Mutating a nanobody against a Caldithrix zinc-finger protein

The target is a transcription factor zinc-finger domain-containing protein from unclassified Caldithrix, possibly just one domain of it.

Target sequence: MICPHCNEPMIVVEYQQTEIDYCFGCQGIWLDQGELELLFQQPEKKLDLSAVTAFDKSKRRCPRCRKKMVKGNFPETTVEVDICRRDGGIWLDQGEILKIAEEHCEEQAFKNIYRFFSELFSDKNEMKEN

Starting nanobody, numbered sequentially along the chain: QVQLVESGGGLVQAGGSLRLSCAASGRTFSDYDYGWFRQAQGKEREFVATITSSLLIKYYTNSVKGRFTISRDDATNTVYLQMNSLKPEDTAIYYCAAASAYSGTRLLGTEDALYWGQGTQVTVSS

Modelled complex:
């Protein structure tokens, strides 16, 4: 899968039971439908992102279906995210997952997510130098 | 010196499963990240999966998403690759690799590996 921001190949990263697509170039992440709930340790709670009010068309394309996405604020936040309305997936720029998790997760789940993404975002950029 | 010994390869029908094992010895197991790479006939060795010592973060090449699971057992100094829903294109020699957990560089390319096993053949027939 190709990063909708950088046009570079993405890699799969798994923490606990959640697989995400990650771009080392821009540190953005793609979550397929249902993966955000798993990451937040709320697998029984289905977040309905179709209720997000889109304010603008995105220039970014869904990495699965290649259709243009929409932009809107994630519920109860000011974090602007990209959403594929066809596939139900979400694109998050660098660090946006932490802002969303802070508002949507219980204290312990947020601490676990923070540790994971702090470790992930501290990786050396292999595309710059080996 | 880290020694890596793979096992569990073999012949399996498409849609089948295999579990590869890699026994590590020679140095402290928890000081290393471990990974699996594969080399198909006539192709370069490519990254398949890596598991970190810290937080057990797992990385996968996209073509094995949802089918392969890497794990490590620090009590037995063993790394595993559970391969489900196998396809003929998964046919390759599979290599265990190790890299320092403290380098700051993820084990994602062949240039990142410090130690290699001898490899185990996996053949998936249709």
């Amino acid at each position: 899968m190709i990063c909708p921001h950088c046009n570079e190949p993405m890699i799969v990263v798994e923490y606990q039971q959640t697989e995400i697509d990650y771009c080392f170039g821009c540190q953005g992440i793609w979550l397929d439908q249902g993966e955000l709930e798993l990451l937040f340790q709320q697998p029984e709670k289905k977040l309905d992102l179709s209720a997000v009010t889109a304010f603008d068309k995105s220039k970014r394309r869904c990495p699965r279906c290649r259709k243009k996405m929409v932009k809107g604020n994630f519920p109860e936040t000011t974090v602007e995210v990209d959403i594929c309305r066809r596939d139900g997936g979400i694109w998050l720029d660098q660090g946006e997952i932490l802002k969303i998790a802070e508002e949507h997760c219980e204290e312990q789940a947020f601490k676990n997510i923070y540790r994971f993404f702090s470790e992930l975002f501290s990786d050396k950029n292999e595309m710059k130098e080996n | 010196q880290v020694q890596l010994v793979e096992s569990g390869g073999g012949l399996v029908q498409a849609g089948g499963s295999l579990r590869l094992s890699c026994a590590a010895s020679g140095r402290t197991f928890s000081d290393y990240d471990y990974g699996w790479f594969r080399q198909a006939q006539g192709k370069e060795r490519e990254f398949v999966a890596t598991i970190t010592s810290s937080l057990l973060i797992k990385y996968y090449t996209n073509s094995v998403k949802g089918r392969f699971t890497i794990s490590r057992d620090d009590a037995t100094n063993t790394v595993y690759l559970q391969m489900n829903s196998l396809k003929p294109e998964d046919t390759a020699i599979y290599y265990c690799a190790a890299a320092s957990a403290y380098s700051g560089t993820r084990l994602l390319g062949t240039e990142d590996a410090l130690y290699w096993g001898q490899g185990t053949q996996v053949t998936v027939s249709s």

All structures and binding effects described here are computed predictions, not laboratory measurements.

The first variant makes the mutation Gly104→Arg in the binder's CDR3 loop, where the glycine forms a backbone hydrogen bond with the target's Lys124. Modeling suggests that the binder retains about the same affinity. Arginine keeps that bond, which needs no particular side chain, and adds a contact with the target's Glu126 that seems to contribute little. The starting design remains the parent sequence, the best so far and the basis for the next variant.

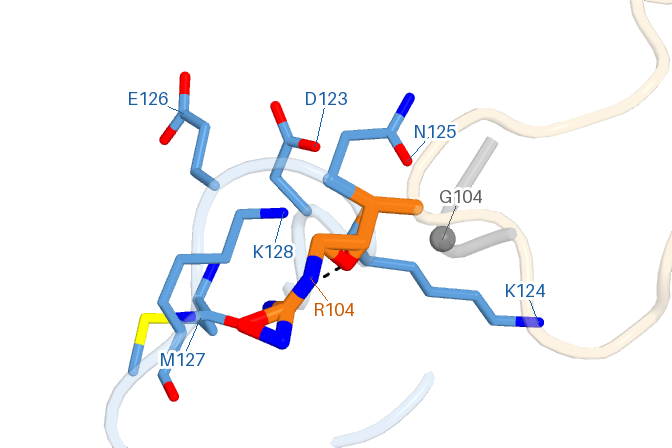
Gly104→Arg beside target residues Asp123 to Lys128, with the old side chain in gray, the new one in orange and the target's residues in blue. Dashes in these pictures mark polar contacts in a single prediction; a bond that most other predictions lack is treated as absent in the text.

Next door, Thr105→Arg replaces a residue that only grazes the target's Lys124. Upon this mutation, the complex is predicted to form more readily. Arginine lies against the target's Lys124 and Asn125, although the binder's Arg106 loses its salt bridge to Asp123. The long, positive side chain probably suits a target loop that also carries the acidic Asp123 and Glu126. This variant becomes the parent sequence.

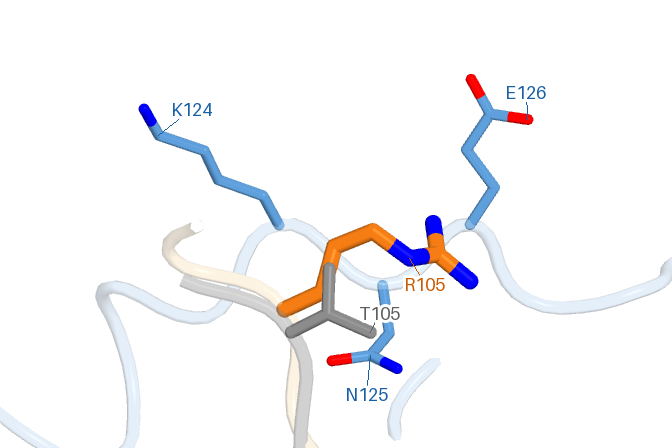
Thr105→Arg with the target's Lys124, Asn125 and Glu126.

In CDR2, Lys58→Tyr alters a residue that meets the target's Glu14 through a backbone hydrogen bond, packing and a salt bridge. With tyrosine present, the binder's hold is expected to loosen greatly. Only the backbone bond survives, and a new hydrogen bond from the binder's Ser54 to Glu119 does not compensate. Glu14 likely needs a flexible, positive partner, so Lys58 stays.

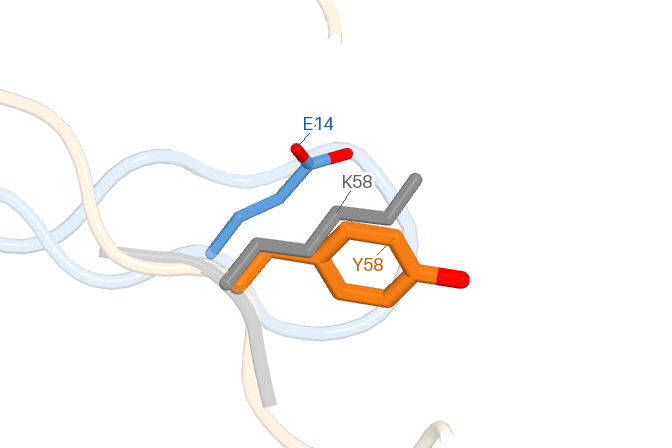
Lys58→Tyr with the target's Glu14.

The next variant combines Arg105→Lys, Arg106→Asp and Leu108→Ile in CDR3. Arg105 rests on the target's Lys124 and Asn125, Arg106 contacts Asp123, Asn125 and the backbone of Glu119, and Leu108 covers Ile11 and Phe24. The predicted binding outcome, compared with the parent sequence, is a large loss. Asp106 finds the target's Phe24 and a salt bridge with Lys124, but Lys105 scarcely reaches the target and Ile108 leaves Ile11. The binder's Phe47 and Gly104 also lose contacts. No one mutation can be blamed, and all are dropped.

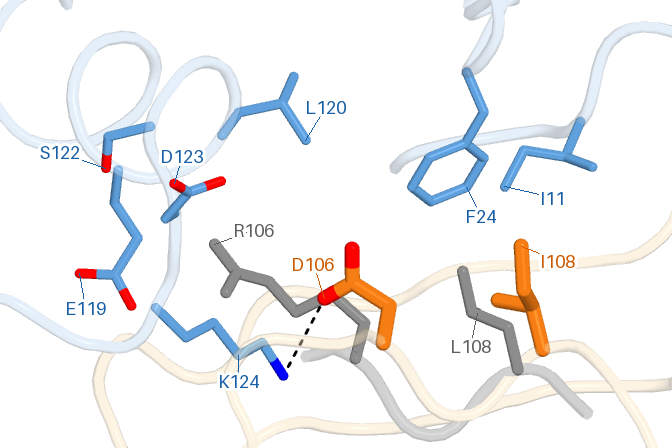
Arg106→Asp and Leu108→Ile among target residues including Ile11, Phe24, Glu119 and Lys124.

Leu56→Gly in CDR2 comes with Ala99→Leu and Thr110→Val in CDR3, all at positions without a steady target contact. Modeling suggests that the binder loses affinity. The new residues make no steady contact either, yet the binder's Phe47 leaves Ile11, Gly104 loses its bond to Lys124, and Arg105 leaves Asn125. The effect is presumably indirect, perhaps through loop shape. The parent sequence is unchanged.

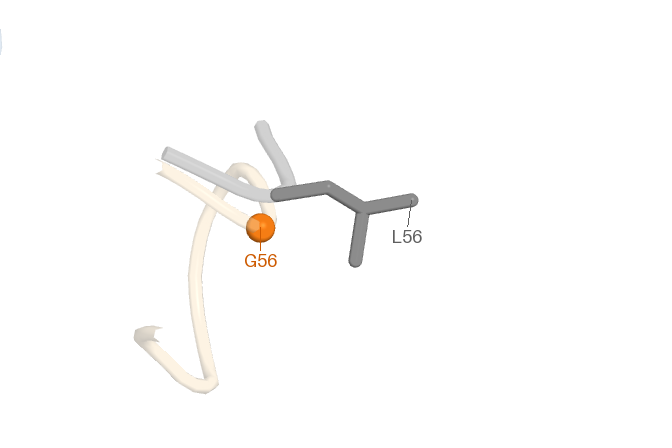
Leu56→Gly, with no target residue near enough to be drawn.

Tyr59→Leu changes a CDR2 residue that sits against the target's hydrophobic Ile11, Val13, Phe24 and Leu120. Upon this mutation, the modeled complex forms more readily. Leucine touches just Ile11 and Val13, and the binder's Arg106 now rests on Phe24. Some contacts lapse, including the salt bridge from the binder's Lys65 to Asp32. A smaller nonpolar side chain may fit this patch better while leaving room for Arg106. Leu59 joins the parent sequence.

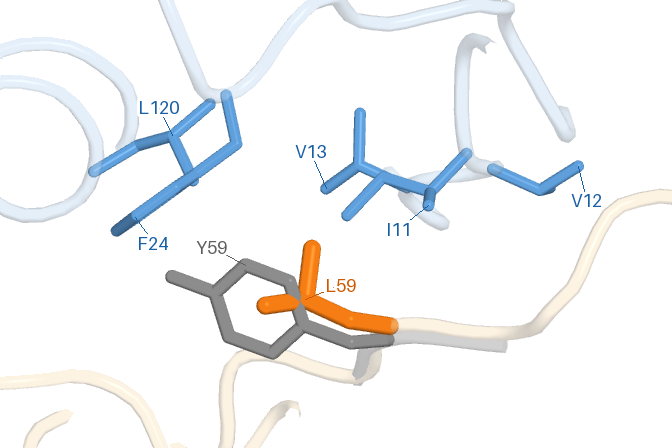
Tyr59→Leu with the target's Ile11, Val13, Phe24 and Leu120.

Leu59→Arg then replaces the leucine lying on the target's Ile11 and Val13. With arginine present, the hold is predicted to loosen sharply. No reliable binding arrangement emerges, so new contacts cannot be read. Burying a charge against hydrophobic side chains is the likely problem, and leucine stays.

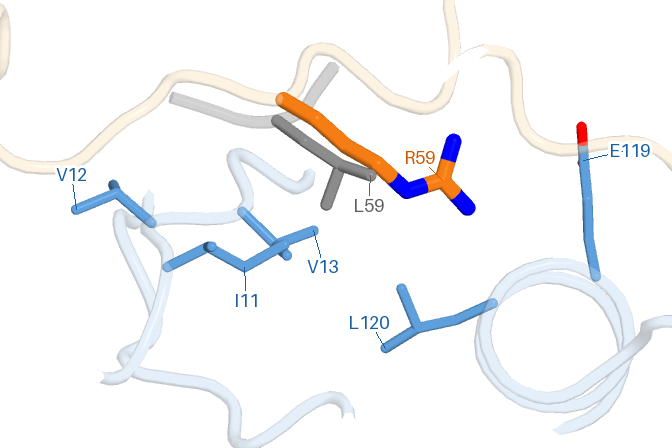
Leu59→Arg near the target's Ile11, Val13, Glu119 and Leu120.

Tyr102→Glu alters a CDR3 residue that has no lasting contact with the target. Against the parent sequence, the computed binding outcome is a wash. Glutamate also stays clear of the target, which probably explains the indifference, though the binder's Arg106 regains a backbone hydrogen bond to Asn125. The mutation is not adopted here.

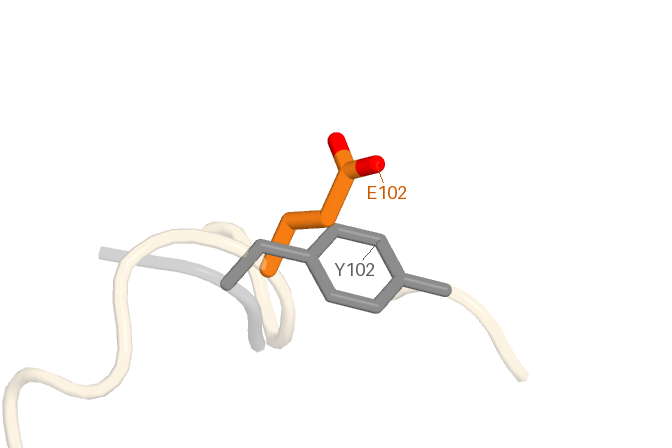
Tyr102→Glu, with no target residue within drawing range.

Another CDR3 variant carries Ser103→Ile, Arg106→Ser and Leu108→Gly. Ser103 has no steady partner, Arg106 lies on the target's Phe24 and hydrogen-bonds to the backbone of Glu119 and Leu120, and Leu108 covers Ile11 and Phe24. Modeling suggests that the binder loses much of its affinity. The complex has no dependable modeled structure. Shrinking the side chains over Phe24 plausibly strips away important packing, but the mutations cannot be judged separately. None is kept.

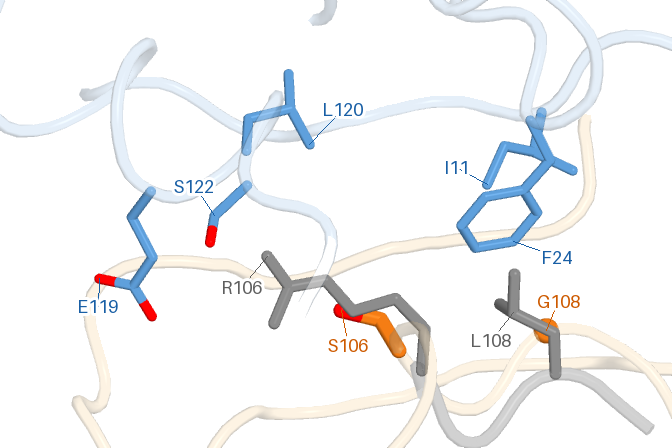
Arg106→Ser and Leu108→Gly with target residues including Ile11, Phe24, Glu119 and Leu120.

Leu56→Gly, Ala99→Leu and Tyr102→Glu now appear together, each replacing a residue with no steady target contact. Upon these mutations, the complex is predicted to form more readily. The new residues also stay off the target, while the binder's Leu59 gains contact with Tyr22 and Lys58 loses its salt bridge to Glu14. These shifts do not clearly explain the gain. Glu102 alone was neutral, and the other two were part of a predicted loss with Val110 when Tyr59 was present, so context seems to matter. All three enter the parent sequence.

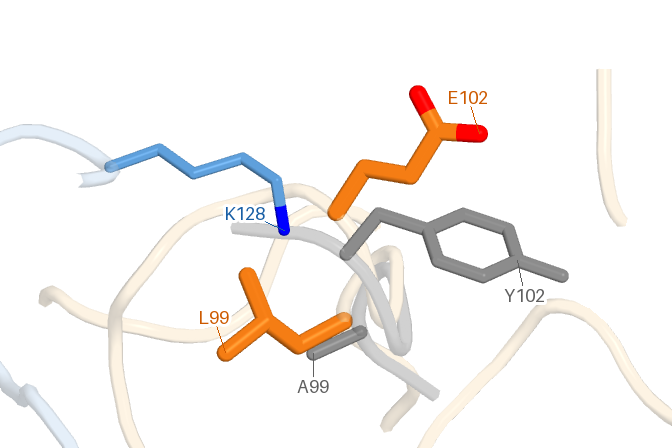
Tyr102→Glu and Ala99→Leu with the target's Lys128.

Arg105→Thr restores the starting residue at a position where arginine now only brushes the target's Asp123 to Glu126. With threonine present, the hold is expected to loosen greatly. Threonine makes no steady contact, and the binder's Ile57 and Leu59 lose Leu120 and Tyr22, respectively. Arginine's reach and charge apparently matter more than its light contacts imply, and it stays.

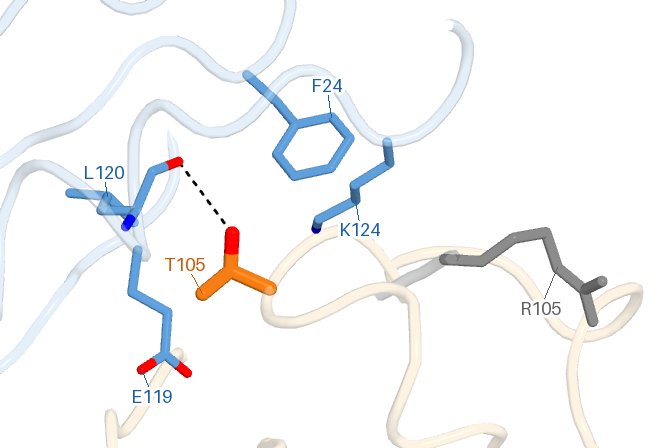
Arg105→Thr, with the old binder laid onto the new pose, near the target's Phe24, Glu119, Leu120 and Lys124.

The next variant combines Leu59→Tyr, Arg105→Ile and Arg106→Pro. Leu59 contacts the target's Ile11, Val13 and Tyr22, and Arg105 skims Asp123 to Glu126. Arg106 rests on Phe24, forms a salt bridge with Glu119, and hydrogen-bonds with Glu119, Leu120 and Asn125. The predicted binding outcome relative to the parent sequence is a large loss. Tyr59 trades Tyr22 for Leu120, Ile105 moves onto Phe24, and Pro106 has no steady contact. Losing the polar network of Arg106 probably contributes, although this variant cannot isolate it. The set is discarded.

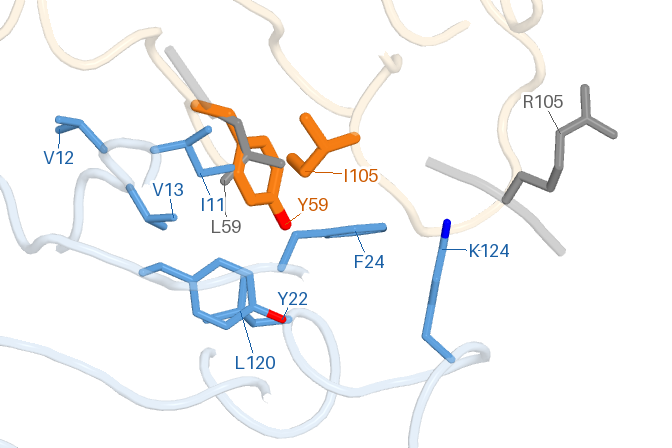
Leu59→Tyr and Arg105→Ile with target residues including Ile11, Val13, Tyr22, Phe24 and Leu120.

Ser54→Lys and Ile57→Val in CDR2 are paired with Arg106→Tyr. Ser54 grazes the target's Glu119, Ile57 lies on the helical Phe116, Glu119 and Leu120, and Arg106 has the network just described. Modeling suggests a steep fall in affinity. Lys54 finds no steady partner, and Val57 reaches only Phe116. Tyr106 touches Phe24 and Lys124 and bonds to the Glu119 backbone, but cannot form the salt bridge. A weaker grip on the helix may be the shared cause, despite new polar contacts from the binder's framework. The parent sequence stands.

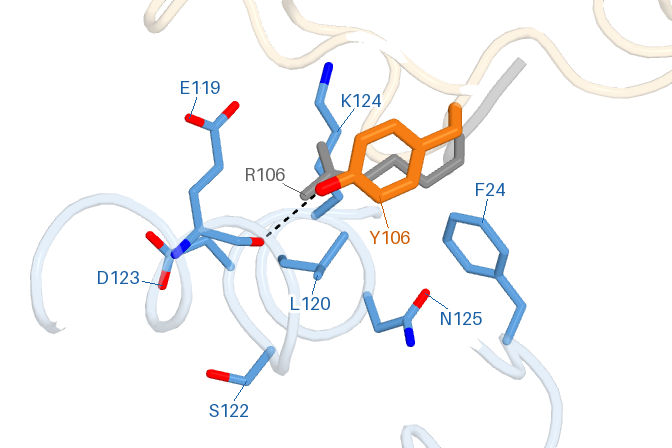
Arg106→Tyr with target residues including Phe24, Glu119, Leu120 and Lys124.

Arg106→Asn, made alone, replaces the residue linking the target's Phe24, Glu119, Leu120 and Asn125. Upon this mutation, the complex is predicted to form far less readily. Asparagine keeps only the Phe24 contact. New polar contacts from the binder's Thr52, Ser103 and Arg105 do not make up the difference. The position likely needs arginine's length, charge and hydrogen-bond donors together, so Arg106 is retained.

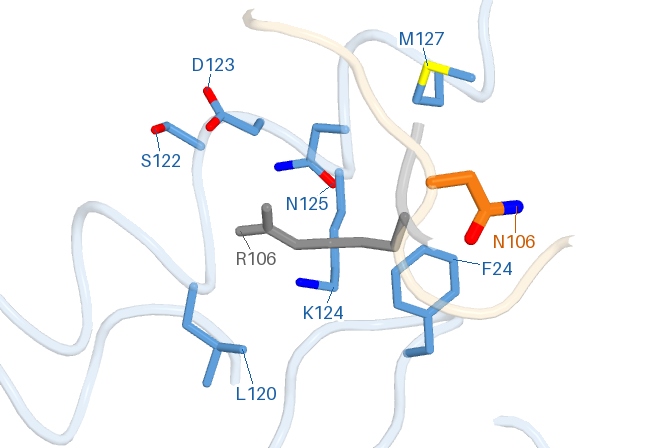
Arg106→Asn with target residues including Phe24, Leu120, Asp123 and Asn125.

Leu59→Tyr, also alone, returns the starting residue to the spot against the target's Ile11, Val13 and Tyr22. With tyrosine present, the modeled hold loosens greatly. The ring reaches Leu120 instead of Tyr22, while the binder's Ile57 loses Leu120 and Arg106 loses Phe24. Tyrosine seems to crowd its neighbors off their partners, in line with the earlier comparison. Leucine remains.

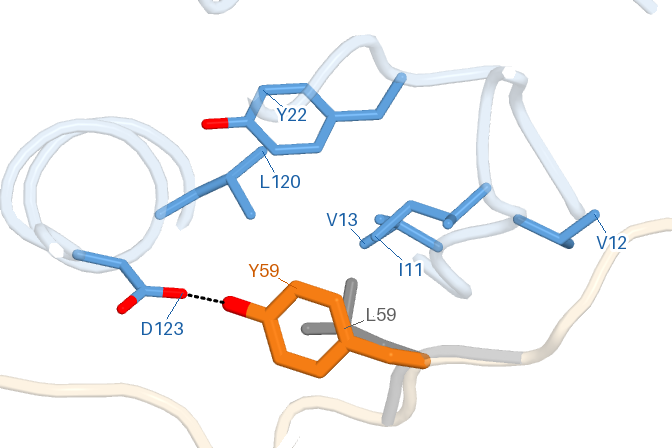
Leu59→Tyr with target residues including Ile11, Val13, Tyr22 and Leu120.

Arg105→His changes the residue that lightly touches the target's Asp123 to Glu126. Compared with the parent sequence, the computed binding outcome is a large loss. Histidine only grazes Leu120, and the binder's Leu59 loses Tyr22. Shorter and mostly uncharged, histidine probably cannot engage the acidic loop as arginine does. It is not kept.

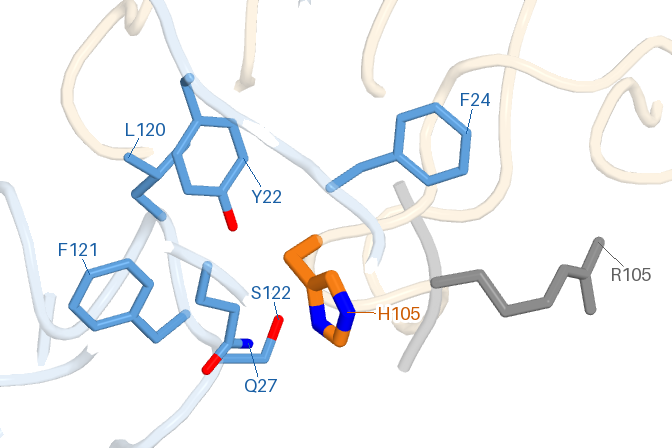
Arg105→His, with the old binder laid onto the new pose, near target residues including Tyr22, Phe24 and Leu120.

Leu59→Pro replaces the side chain on the target's Ile11, Val13 and Tyr22. Modeling suggests that the binder loses a great deal of affinity. No trustworthy bound structure is found. Proline is nonpolar but constrains the backbone, and it may distort the strand through which the binder's Lys58 and Tyr60 bond to the target's Glu14 and Val12. The parent sequence keeps leucine.

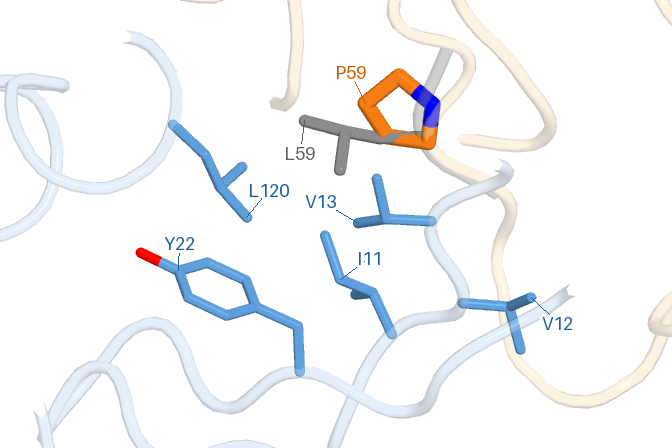
Leu59→Pro with target residues including Ile11, Val12, Val13 and Tyr22.

The best design overall carries Leu56→Gly, Tyr59→Leu, Ala99→Leu, Tyr102→Glu and Thr105→Arg. It is predicted to bind far better than the starting nanobody, with a confidently modeled interface.

Final sequence: QVQLVESGGGLVQAGGSLRLSCAASGRTFSDYDYGWFRQAQGKEREFVATITSSLGIKLYTNSVKGRFTISRDDATNTVYLQMNSLKPEDTAIYYCAALSAESGRRLLGTEDALYWGQGTQVTVSS

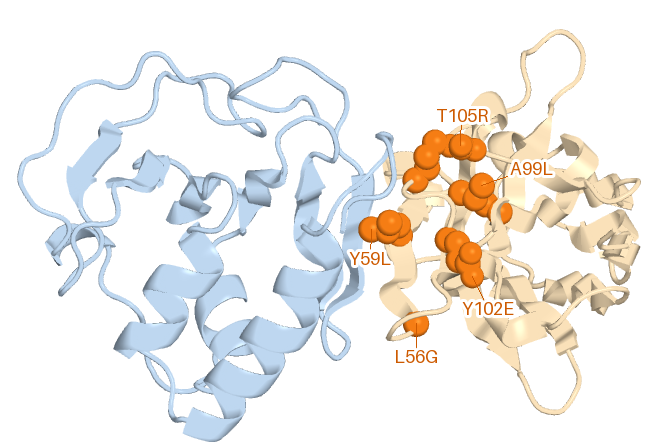
The whole final complex, with the target in pale blue, the binder in pale orange and the side chains that differ from the start as orange spheres.

For this target, the predictions favor a binder that pairs its backbone with the strand at Val12 and Glu14, using positions 58 and 60. Between them, position 59 does best with a medium-sized nonpolar side chain, leucine, against the target's Ile11, Val13 and Tyr22. In CDR3, the predictions favor arginine at 106, to span the target's Phe24 and the end of the helix at Glu119 and Leu120, and arginine at 105, beside the loop from Asp123 to Glu126.

The modeled interface also uses the binder's Leu55 and Ile57 on the helix, Leu108 on Ile11 and Phe24, and the framework's Asn62 and Lys65 on Asp21, though none of these is mutated alone. The predictions disfavor tyrosine in place of Lys58, a bulky ring, a positive charge or proline at 59, and shorter, uncharged residues at 105 and 106. Mutations away from the interface can shift predicted binding either way, so they are best judged in the combination in which they will be used.